Designing a minibinder against a MarR family regulator

The target is a MarR family winged helix-turn-helix transcriptional regulator from Evtepia sp., possibly just one domain of the full protein. Members of this family typically bind DNA to control gene expression.

Target sequence: MYDQILLPTDGDACIKLIYACQILTKQYRSVLEEVGTAYHVSENELRVLVCLSVYPEVHTQKDLQATGLPLSISSICRMTDALRKKGYLTTTLDPHDRRSWIIHLEERGSALAHTFQEALHQRMETVFQRIPGFDRQDFVGTLVQIAEEVQCLEQEI

Starting minibinder, 86 residues: SLLFLFFDYDYDYDMDFPPDDYDDPDVRVFIYVSVNLHYLFMFLAMFLGGGDDELARELAREFARILRRFQSSFFRRHAARKRARQ

The site is mostly helical, taking in the target's residues around Y28, R47, L120 and V140, along with loops at Y55 and P70. The binder meets it mainly through helices 3 and 4 and an earlier loop. Every structure and binding outcome here comes from computation, with no experimental measurement behind it. Each variant is built from the best design so far, the template, and compared with it.

We begin with M42R. In binder helix 3, M42 rests against the target's Y28, C51, V54 and Y55. Where should this variant rank against the template? Far below it in predicted binding. The arginine keeps Y28 and V54 but loses C51 and Y55, and the binder's nearby M46 lets go of the target's V50 and V54. A charge is probably costly in this largely nonpolar pocket, so methionine stays.

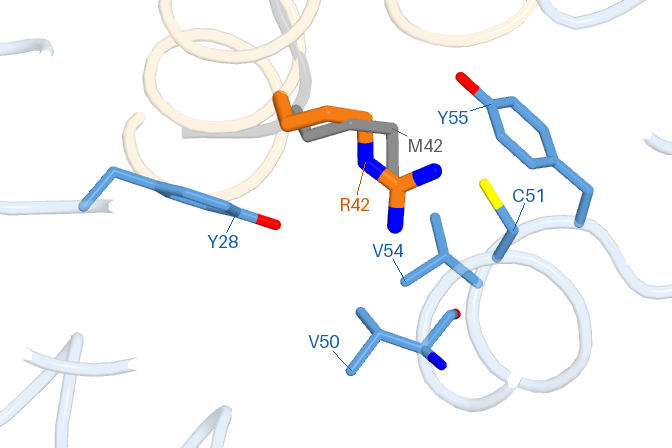
M42R beside the target's Y28, V50, C51, V54 and Y55, with the old side chain gray, the new one orange and target residues blue. In every panel, a dashed line is a polar contact in that particular model; the text counts only contacts that most of the models share.

In the same helix, Y39 lies against the target's T25, Y28, R29, L32 and R47 and hydrogen bonds to its E43. Should we expect Y39D to boost binding? Yes, a boost is predicted. The aspartate still touches T25 and Y28 and forms salt bridges with R29 and R47, although the binder's D8 gives up its own bridge to R29. A carboxylate seems to suit these arginines better than an aromatic ring does. Y39D joins the template.

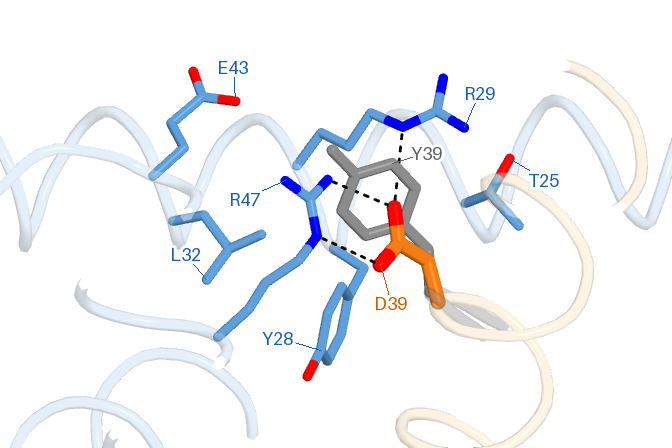
Y39D with the target's T25, Y28, R29, L32, E43 and R47.

Farther along helix 3, the binder's F47 contacts the target's F128, F134, R136 and F139. Is the F47T variant stronger or weaker? Stronger, by prediction. Threonine keeps F128, drops the others and reaches the target's L120 and M124, while binder M46 picks up the target's V50. Perhaps the smaller side chain lets the helix settle more comfortably. F47T is carried forward.

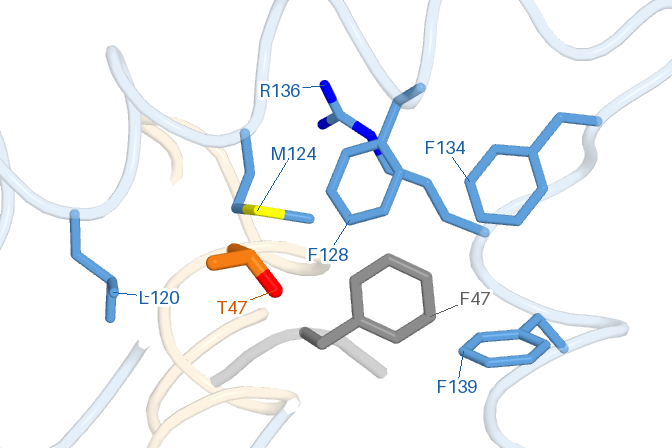
F47T with the target's L120, M124, F128, F134, R136 and F139.

F7, in binder helix 1, has no lasting contact with the target. How does F7L rank? About level with the template in predicted binding. Leucine finds no partner either, which likely explains the indifference, and the template is unchanged.

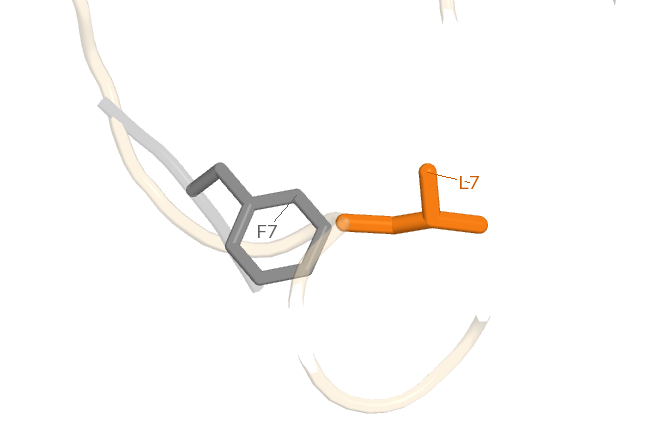
F7L, with the old binder laid onto the new pose and no target residue near enough to draw.

In binder helix 4, R77 only grazes the target's E154 and Q155. Would R77K improve binding? No, expect essentially no change. Lysine preserves the charge and still brushes E154, so little differs at the interface. The template keeps arginine.

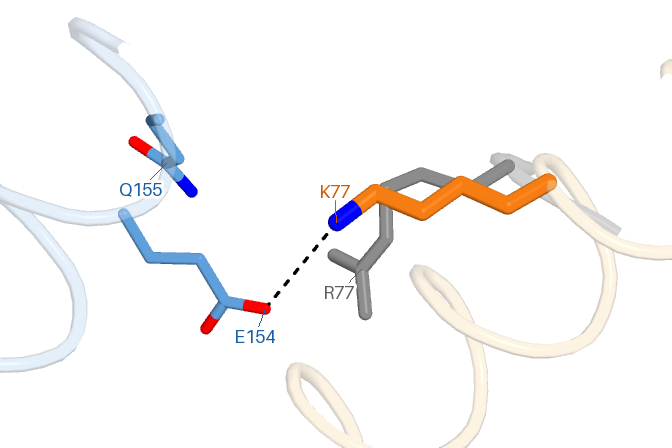
R77K near the target's E154 and Q155.

Also in helix 4, R68 leans on the target's A66 and hydrogen bonds to its backbone. Stronger or weaker with R68K? Neither, as the predictions are about equal. Lysine keeps the packing without the hydrogen bond, suggesting that this bond is dispensable. The mutation is not adopted.

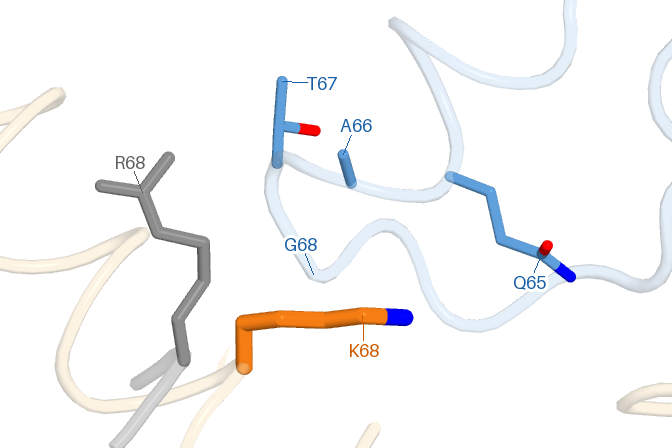
R68K beside the target's Q65, A66, T67 and G68.

Now take R77S, which removes the binder arginine that skims the target's E154 and Q155. Where does it stand? Roughly even with the template in computed binding. Serine makes no persistent contact, so neither charge nor reach appears necessary here. The template stands.

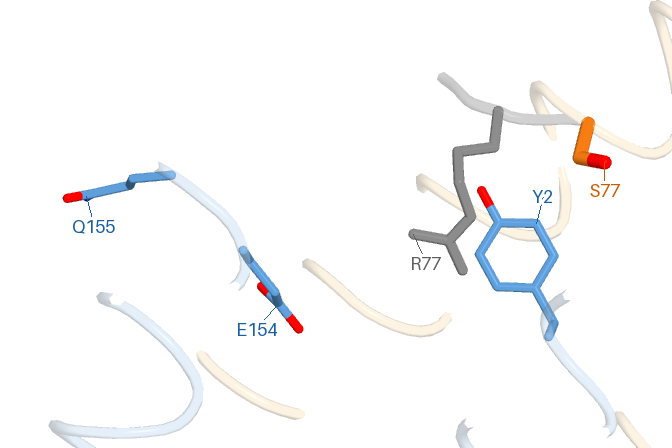
R77S with the target's Y2, E154 and Q155.

Consider M15F/D39F/R57Q. The binder's loop residue M15 sits on the target's P70, D39 touches Y28 and pairs with R29 and R47, and R57 in helix 4 contacts the target's V54 and P56. Is a boost likely? No, expect a large decline. F15 keeps P70 and Q57 keeps only P56, while F39 packs against T25, Y28, R29 and R47 without any salt bridge. Losing the carboxylate is the natural suspect, given Y39D, but this variant cannot separate the mutations. It is discarded.

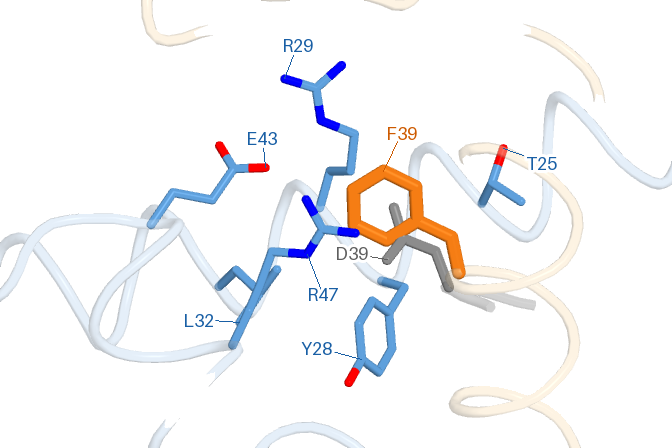
D39F with the target's T25, Y28, R29, L32, E43 and R47.

Return to the binder's R68, with its packing and backbone hydrogen bond at the target's A66. Does R68N make binding stronger or weaker? Neither, in the model. Asparagine keeps the hydrogen bond and loses the packing, the mirror image of lysine. Apparently either contact can go, as can the charge. R68 remains.

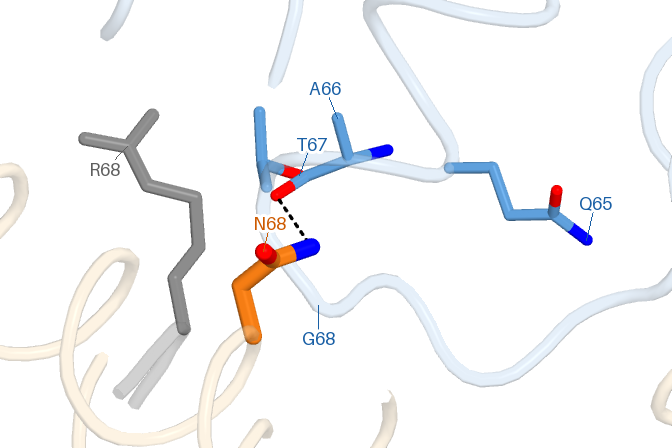
R68N beside the target's Q65, A66, T67 and G68.

Next door, the binder's R69 makes a backbone hydrogen bond to the target's Q151. How should R69L be ranked? Level with the template, as computed. Leucine holds no regular contact with the target, so that bond probably contributes little. The template is retained.

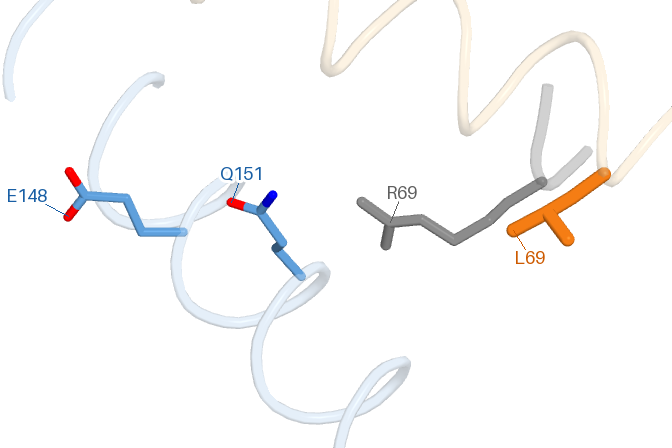
R69L near the target's E148 and Q151.

A64, in binder helix 4, nestles against the target's Y55 and T67. Should A64S help? No, predicted binding stays about the same. Serine keeps Y55 and hydrogen bonds to the backbone of T67, while binder R57 slips off the target's P56. The small gains and losses may cancel, and alanine stays.

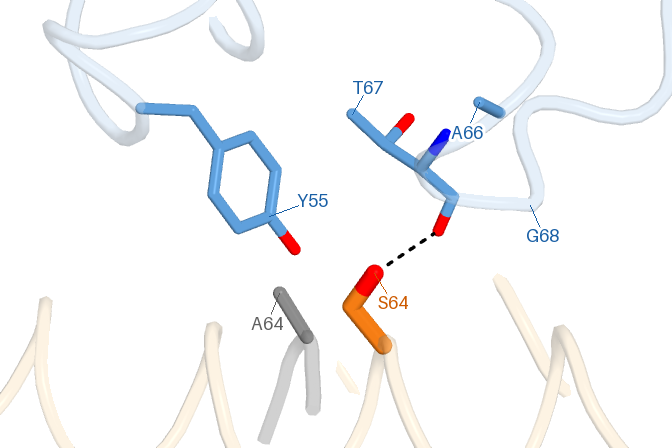
A64S with the target's Y55, A66, T67 and G68.

A64P changes the same alanine against the target's Y55 and T67. Stronger or weaker? Weaker, the prediction says. Proline touches both residues, but the binder's A60 loses its backbone hydrogen bond to Y55, R57 leaves P56, and D39 loses its bridge to R29. Proline lacks the backbone NH that a helix uses for hydrogen bonding, so it probably distorts helix 4 in a way serine does not. We keep the template.

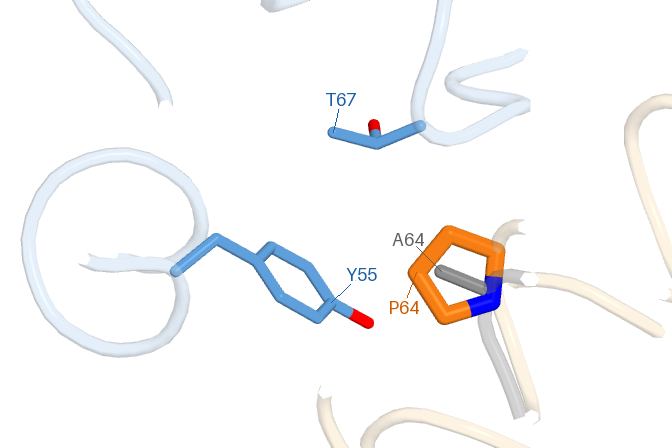
A64P against the target's Y55 and T67.

What about R77P, again replacing the binder's light touch on the target's E154 and Q155? Where does it rank? Below the template in predicted binding. Proline has no stable target contact, but neither does serine, so contacts do not explain the drop. Disruption of helix 4 is plausible, and the variant is set aside.

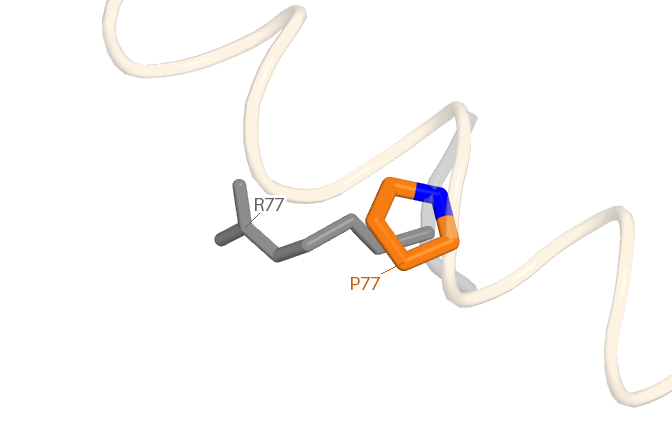
R77P, with the old binder laid onto the new pose and no target residue within drawing range.

Now D16E/H38N/R61T. The binder's loop residue D16 touches the target's S72 and hydrogen bonds to Q65 and the I73 backbone. H38 in helix 3 lies on the target's L69 and P70, and R61 in helix 4 forms a salt bridge with its E57. Should we expect a boost? No, a decline is predicted. E16 and N38 preserve their contacts, but T61 loses the bridge and merely brushes the target's Y55. Binder D39 also parts from R29, and A64 from Y55. The lost charge pairs may be responsible, though no single mutation can be blamed. None is kept.

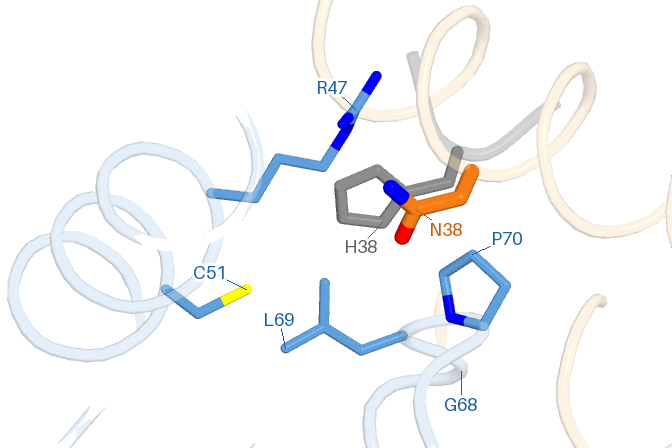
H38N with the target's R47, C51, G68, L69 and P70.

Consider M46L/G51R/R57Q. In binder helix 3, M46 contacts the target's V50, F116, Q117 and L120. The binder's G51, in the following loop, has no regular partner, and its R57 touches the target's V54 and P56. Stronger or weaker? Stronger in predicted binding. L46 keeps Q117 and L120 and makes a backbone hydrogen bond to the target's H121, while binder M42 takes up V50. R51 forms a salt bridge with the target's E118 and rests on H121, and Q57 retains P56. The new charge pair is an appealing explanation, but the credit belongs to the set, which enters the template together.

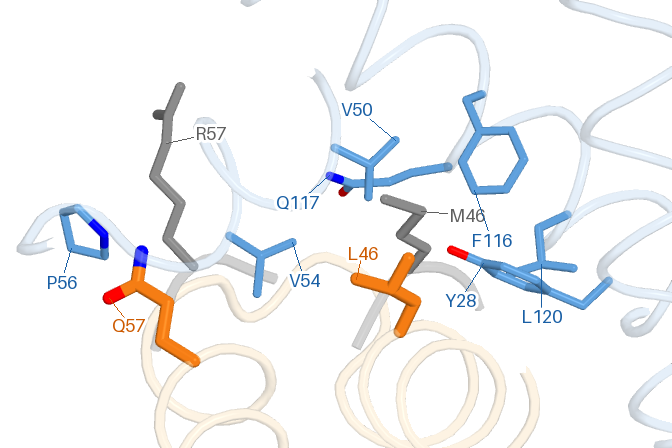
M46L and R57Q with the target's Y28, V50, V54, P56, F116, Q117 and L120.

The best design overall is therefore Y39D/M46L/F47T/G51R/R57Q. Its predicted binding is far better than that of the start, and its interface is modelled with confidence.

Final sequence: SLLFLFFDYDYDYDMDFPPDDYDDPDVRVFIYVSVNLHDLFMFLALTLGGRDDELAQELAREFARILRRFQSSFFRRHAARKRARQ

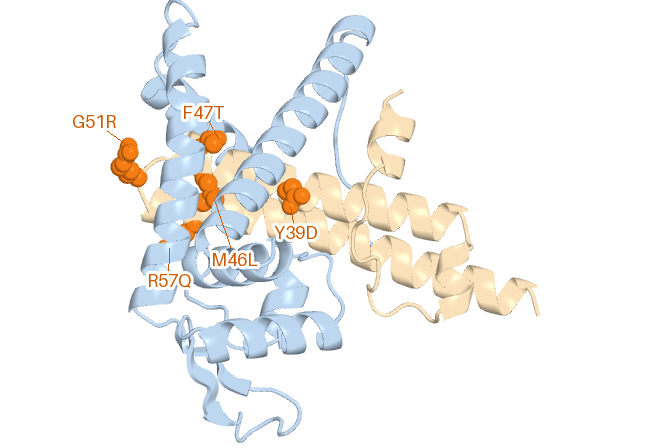
The final complex, with the target pale blue, the binder pale orange and side chains that differ from the start as orange spheres.

So what does this target want? The predictions favor a binder whose helix 3 presents a largely nonpolar face, with M42 against the target's Y28, V50, V54 and Y55, F43 against L24, Y28, L120 and M124, and L48 against F139 and V140. At binder position 39 they favor aspartate, facing the target's R29 and R47, and at position 47 threonine over phenylalanine. Binder L46, R51 and Q57 are favored as a group, with the arginine reaching the target's E118.

Around this core, the binder's D14 and D16 hydrogen bond to the target's S72 and Q65 respectively, and R61 pairs with its E57, though none is tested alone. Binder position 64 accepts a small alanine or serine, and positions 7, 68, 69 and 77 tolerate changes without predicted gain. The predictions argue against arginine at binder position 42, an aromatic ring at 39, and proline at 64 or 77 in helix 4, even where the side chain hardly meets the target.